Mutating a nanobody against a bacterial SCP-2 protein

The target is a bacterial SCP-2 sterol transfer family protein.

Target sequence: MGKYITNIDQLYKGISGMFGSADQVPEVKQKILNTGLVLELHYLNPEGKIVIDASSGEQIKVYTGEWPDSVNPKVKMEMDSDIAHLYWLGKVNFMMATLKKDIRTVGNLGEVLKLVPVLGPLFGLYINFLKNNGMGDLVV

Starting nanobody, numbered sequentially along the chain: QVQLVESGGGLVQPRGSLRLSCAASGFTIEYAMMSWYRQAPGKEREMVSTILVANGETNYSDSVKGRFTISRDNAKNTVYLHMNSLKPEDTAVYYCNARTDKGEPWGQGTQVTVSS

A model of the two together, with the target as the first chain:
């Protein structure tokens, strides 16, 4: 349904792969863990859900589709799958996307706004994962 | 509960300057996105400037780049719009807006009039 993301598994793999590589940027990984944030991402066109759980303090856990009842997201965000994809390619300014309502947040937006400034180093990890895992055509 | 109060508007001659203030209450601006919008008669409200307060990142509309500066003072829970080189086209009601976990309040606006 999207221009770039036509199967939600593409986004699931890319985002899981990016966070799975976070040991390559340990300072950024630690800043994310320090937030303790549990964030639910609801994607549209195609539809899917990811939860990023930084609450353990040791690992960033990524759930795709479903998650255990013990995982309780405190903030929920909604956006088109293409917007999420373009964001991790470094092509979407979060502040402007929020103003245009391309990215919509329910819950504690303040916690999300603390996190966004530290995410930039992950863009390279996302791009590299796509290239190295047969999804290089998605790098636009 | 959550409120934004603008001040600092007025009548100014072309190429003059003004500083607008937006004082926030009921939430801390530190974790907010704070914006200035303006609306001229017969026109749609348009974004002028925005600041992500936590890290100080700013954005400006093309029509005000180089002339207007948004800034913040976390201790006073206030954002400012410094307007320089004012033109008659800048005449509008200026509104402060915040995006926060407690809502998206708007101020009541402050009139800026740049005479010819």

All structures are computer models, and all binding effects are predicted from them rather than measured.

1. The N55→R/T100→P/D101→H variant is built from the starting design, our first incumbent, and is predicted to be the weaker binder. Originally, N55 in CDR2 rests on target P117, while in CDR3, T100 has no stable contact and D101 grazes target N108, L109 and G110. The variant cannot be placed reliably, so contacts cannot single out a cause. The incumbent stays.

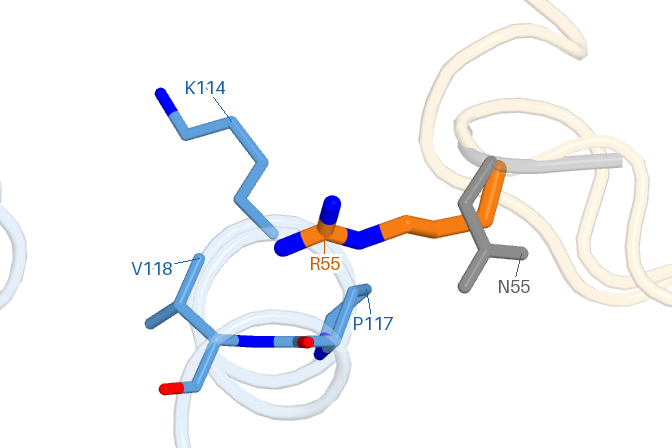
N55→R, overlaid on the earlier pose near target K114, P117 and V118, with the old side chain gray, the new one orange and target residues blue. Here and below, any dashes link polar atoms that lie close in one sampled model; a bond that most other predictions lack is treated as absent in the text.

2. With D101→Y, predicted binding comes out weaker than for the incumbent. A bulky ring may fit poorly where the short aspartate approaches target N108, L109 and G110, though without a dependable pose this is conjecture. We keep D101.

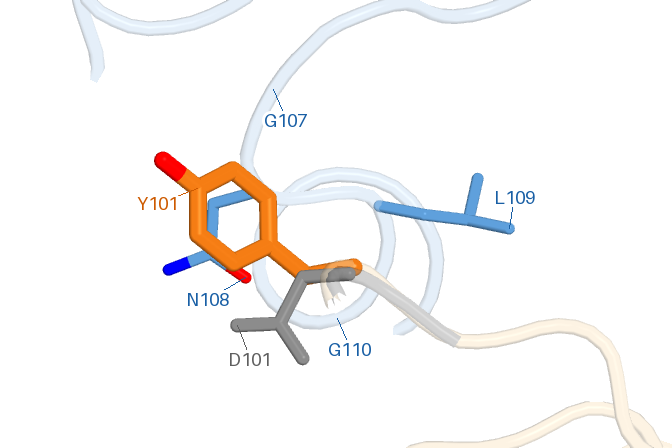
D101→Y, overlaid on the earlier pose beside target G107 to G110.

3. Per the model, N55→L probably boosts affinity for the target. Both side chains lie against target P117, but nonpolar leucine plausibly suits the proline ring better than an amide does. Nearby, binder L52 gains contact with target M95. This variant becomes the incumbent.

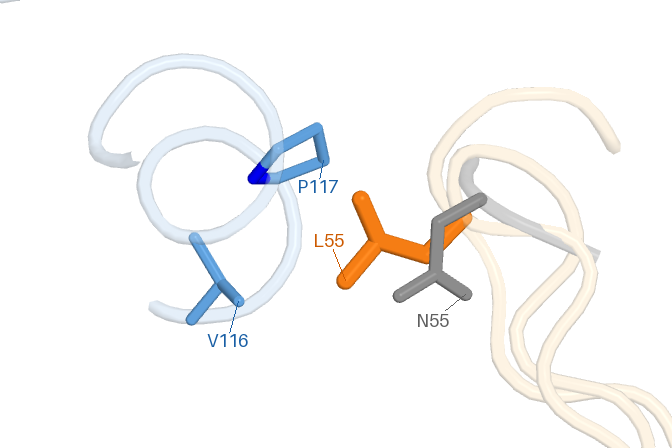
N55→L near target V116 and P117, with the old binder overlaid on the new pose.

4. If we introduce M33→I/T50→A/R99→N, we see tighter predicted binding. In CDR1, I33 reaches target M95, T98 and L99, where the incumbent's methionine meets only M95. In CDR2, A50 preserves threonine's contact with target M95. In CDR3, N99 trades arginine's packing against target L109 for glancing contacts, and binder E104 gains a salt bridge to target K101. Broader hydrophobic packing may help, as may removing a positive charge near that lysine, but the contributions cannot be separated. All three mutations are carried forward.

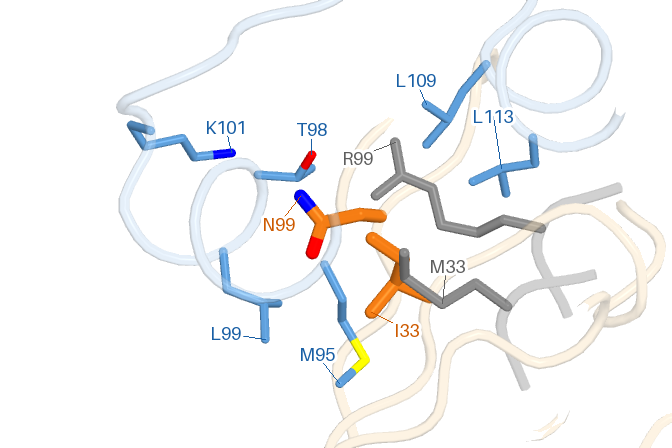
M33→I/R99→N among target M95, T98, L99, K101 and L109.

5. Carrying E57→A, the binder is greatly impaired in predicted binding relative to the incumbent. The CDR2 glutamate hydrogen-bonds to target N93, a loop residue, and leans on target M95. Alanine cannot form that bond and hardly reaches the methionine, which likely explains the drop. E57 stays.

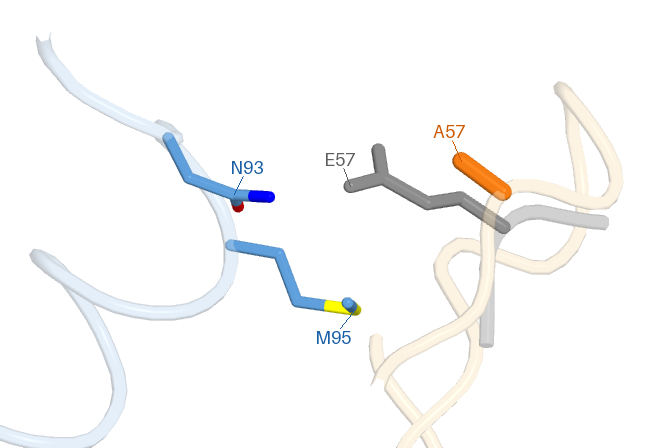
E57→A beside target N93 and M95.

6. Introduced into the binder, L52→S gives a computed affinity that is greatly improved. The CDR2 leucine presses against target M95 and L113, which serine only brushes. However, binder A54 now settles on target L113, and binder L55 on both M95 and L113. A smaller residue seems to let its neighbors close onto this hydrophobic patch, so a side chain that makes contacts can still be in the way. This variant is the new incumbent.

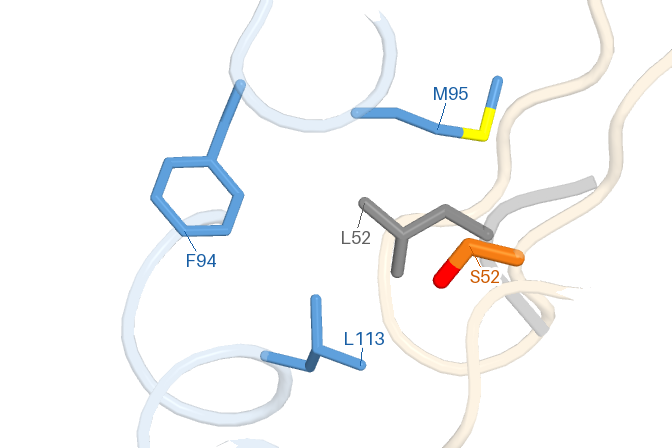
L52→S near target F94, M95 and L113.

7. The E104→I variant, built from the incumbent, is predicted to be neither stronger nor weaker. The CDR3 salt bridge to target K101 gives way to a faint contact. The bridge may be worth little overall, as is common when charges can also interact with water. We retain E104.

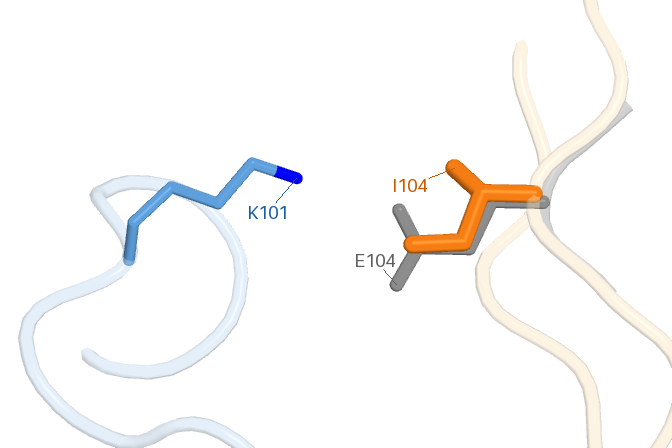
E104→I beside target K101.

8. With I33→Y/N59→I/N99→E, modelled binding comes out far weaker than for the incumbent. Beforehand, I33 nestles among target M95, T98, L99 and L113, N59 in CDR2 lies on target M96, and N99 makes only light contacts. Tyrosine could crowd the site of I33, but there is no trustworthy pose to show this, and any of the mutations may be responsible. None is kept.

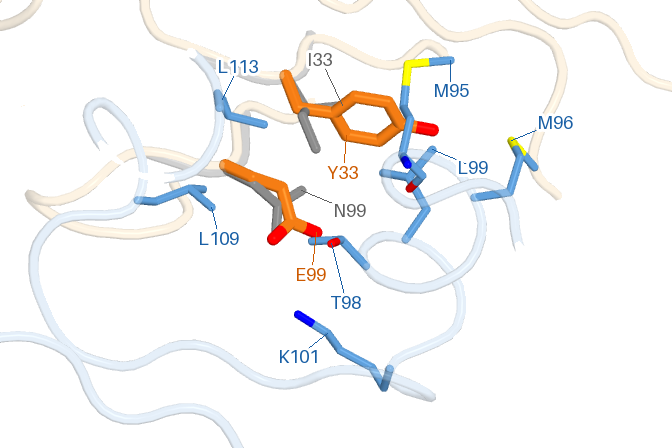
I33→Y/N99→E, overlaid on the earlier pose near target M95, T98, L99, K101 and L113.

9. Per the model, I33→M/A50→V/S52→R probably lowers affinity sharply. All three positions face target M95 in the incumbent. Valine and especially arginine add bulk there, and arginine brings a charge to a nonpolar surface. Crowding is plausible, although the variant's placement is too uncertain to confirm it. The incumbent stands.

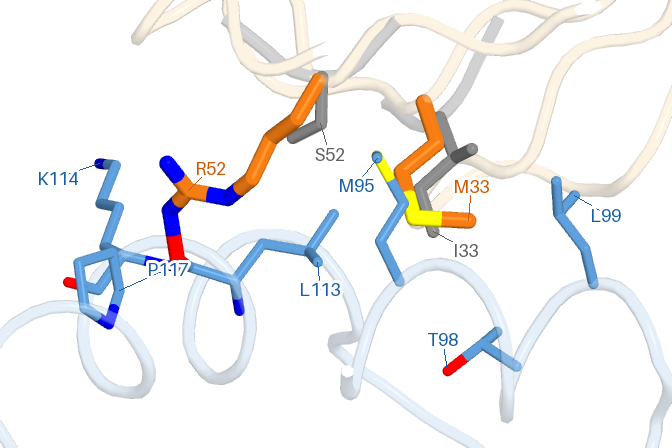
I33→M/S52→R near target M95, L99, L113 and P117.

10. If we introduce S52→A, predicted binding holds about steady. Alanine sits against target M95, whereas serine skims M95 and L113. This suggests that small size matters more at position 52 than the hydroxyl does. We continue with S52.

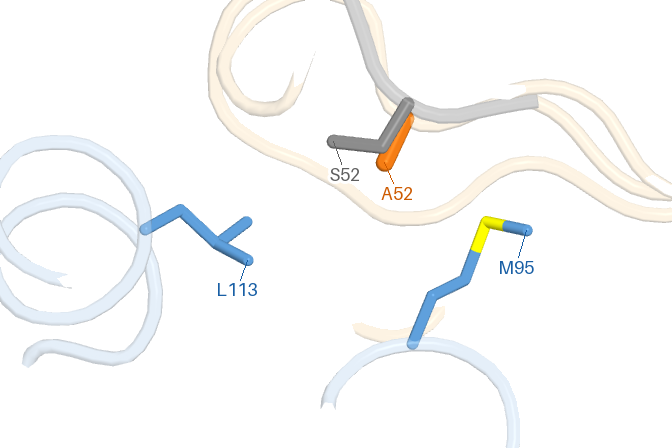
S52→A beside target M95 and L113.

11. Carrying L55→W, the binder is expected to bind less well than the incumbent. Tryptophan keeps leucine's contacts with target L113, V116 and P117 but loses M95. Binder A54 also parts from target L113, and framework residue M47 from target M96. The large, rigid ring may disturb the surrounding fit, so hydrophobicity alone seems insufficient. L55 remains.

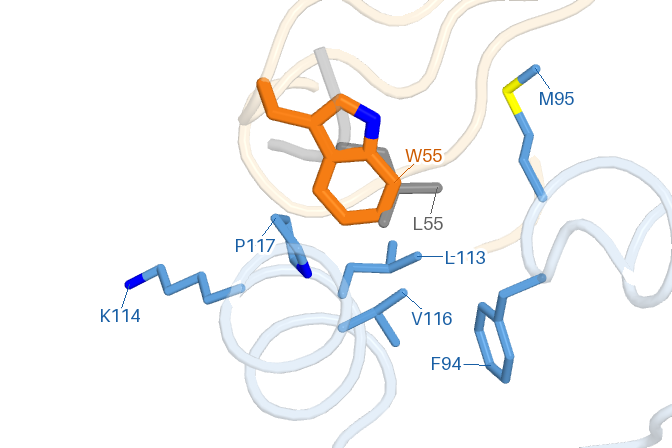
L55→W among target M95, L113, V116 and P117.

12. Introduced into the binder, S52→N gives a predicted affinity that is compromised. Asparagine itself engages target L113, but binder A54 loses that residue, and binder L55 loses both it and target M95. These are the very contacts that appear with L52→S, supporting the idea that a larger residue here holds its neighbors away. S52 stays.

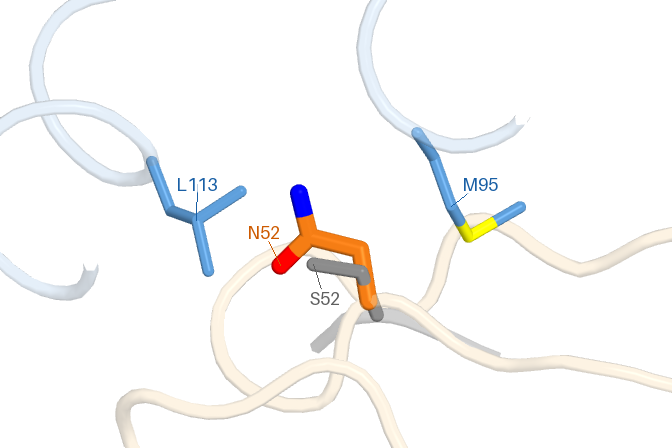
S52→N beside target M95 and L113.

13. Built from the incumbent, the N99→Q variant is modelled as neither the stronger nor the weaker binder. Asparagine lightly touches target T98, L99, K101 and L109, while the longer glutamine hydrogen-bonds to K101. The cost of shedding water and fixing a flexible side chain may offset that bond. We keep N99.

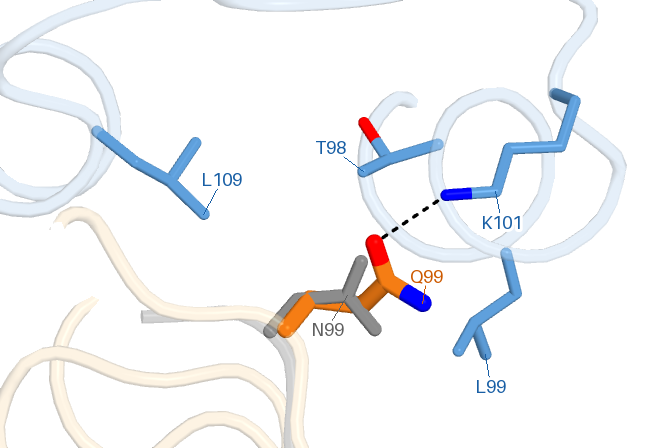
N99→Q near target T98, L99, K101 and L109.

14. With A32→Y/N59→W/D101→H, computed binding comes out much weaker than for the incumbent. By now, D101 sits against target N108 and L109 and hydrogen-bonds to the backbone of L109 and G110. Histidine loses all this and merely grazes target T105. W59 still meets target M96, and Y32 in CDR1, like alanine, makes only marginal contact. The binder also shifts, separating its I33, M47 and A50 from target L113, M96 and M95, respectively, despite some new contacts elsewhere. The lost backbone bonds are a likely contributor, but are not tested in isolation. The variant is dropped.

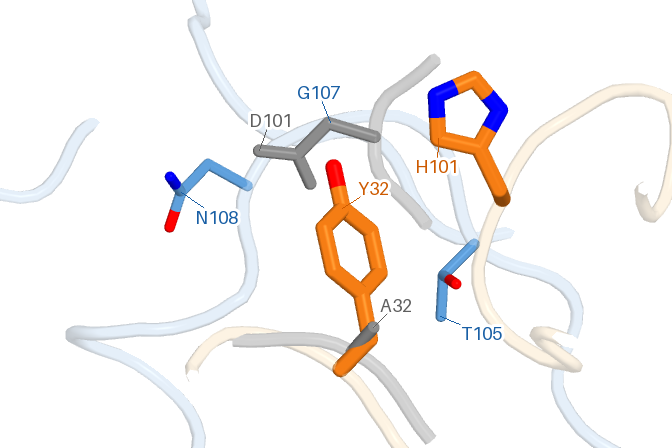
A32→Y/D101→H near target T105, G107 and N108, with the old binder overlaid on the new pose.

15. Per the model, I51→R/S52→T/N99→Y probably lowers affinity by a wide margin. In CDR2, R51 scarcely meets target M95, just as isoleucine does, while T52 contacts it more fully than serine. Y99 replaces light contacts with packing against target T98, K101 and L109 and a hydrogen bond to the T105 backbone. These gains do not explain the result. One possibility is that arginine unsettles CDR2 at a position that usually faces the nanobody's core. The incumbent is unchanged.

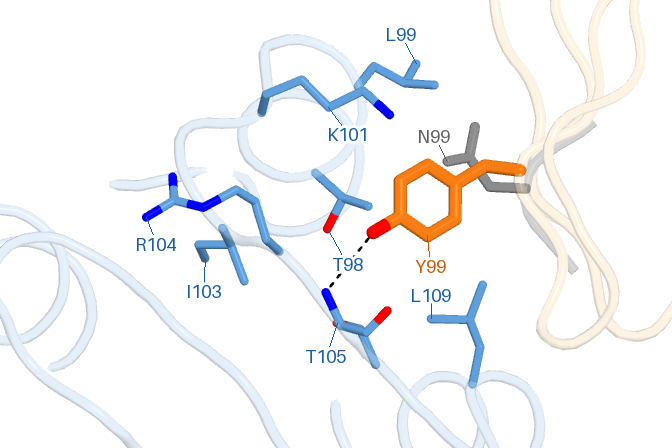
N99→Y among target T98, K101, T105 and L109.

16. If we introduce A32→P, we see looser predicted binding. Either residue only brushes target L113, and binder A54 even gains contact with target K114, so the contacts offer no explanation. Proline may constrain the CDR1 backbone unfavorably. A32 is retained.

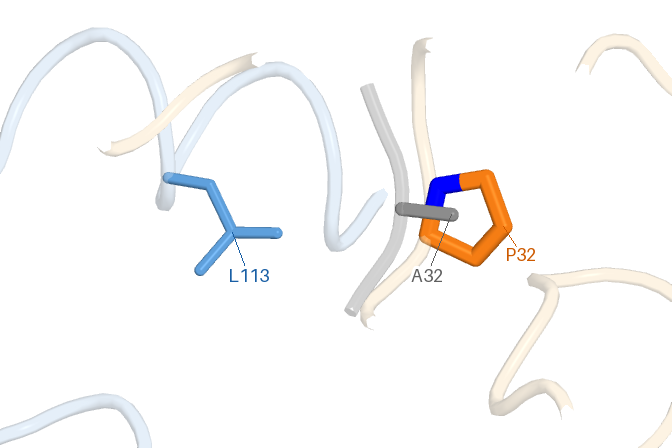
A32→P beside target L113.

The best design overall carries M33→I/T50→A/L52→S/N55→L/R99→N. It is predicted to bind far better than the starting nanobody, and its interface is modelled with confidence.

Final sequence: QVQLVESGGGLVQPRGSLRLSCAASGFTIEYAIMSWYRQAPGKEREMVSAISVALGETNYSDSVKGRFTISRDNAKNTVYLHMNSLKPEDTAVYYCNANTDKGEPWGQGTQVTVSS

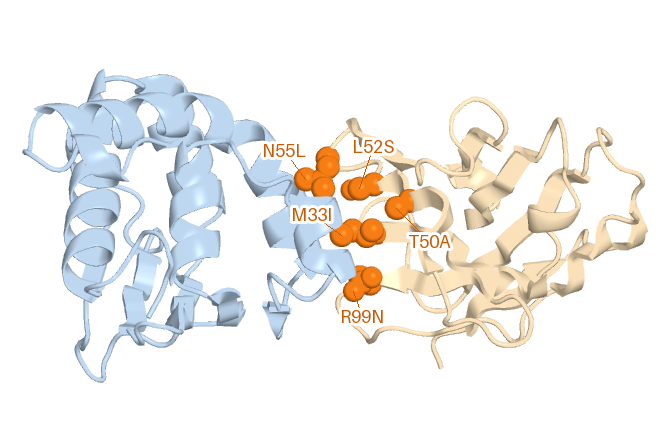
The whole final complex, with the target pale blue, the binder pale orange and side chains that differ from the start as orange spheres.

Against this target, the predictions favor a close fit over the helical, hydrophobic patch formed by M95, L99, L113, V116 and P117. On the binder, that means medium-sized aliphatic side chains, L55 and I33, with a small serine or alanine at 52 to leave room for A54 and L55. Support for I33 and the small A50 comes only from combined mutations. Binder M47 and N59 cover target M96, and binder Y31 rests on target K114.

Around this patch, the predictions favor keeping the binder's hydrogen-bond acceptors: E57 for target N93, and D101 for the target backbone at L109 and G110. Pairing with target K101 seems to matter less, since glutamine at binder position 99 and isoleucine at 104 are both tolerated. The changes to avoid are larger residues at 52, tryptophan at 55, truncation of E57, aromatic rings at 101 and proline at 32.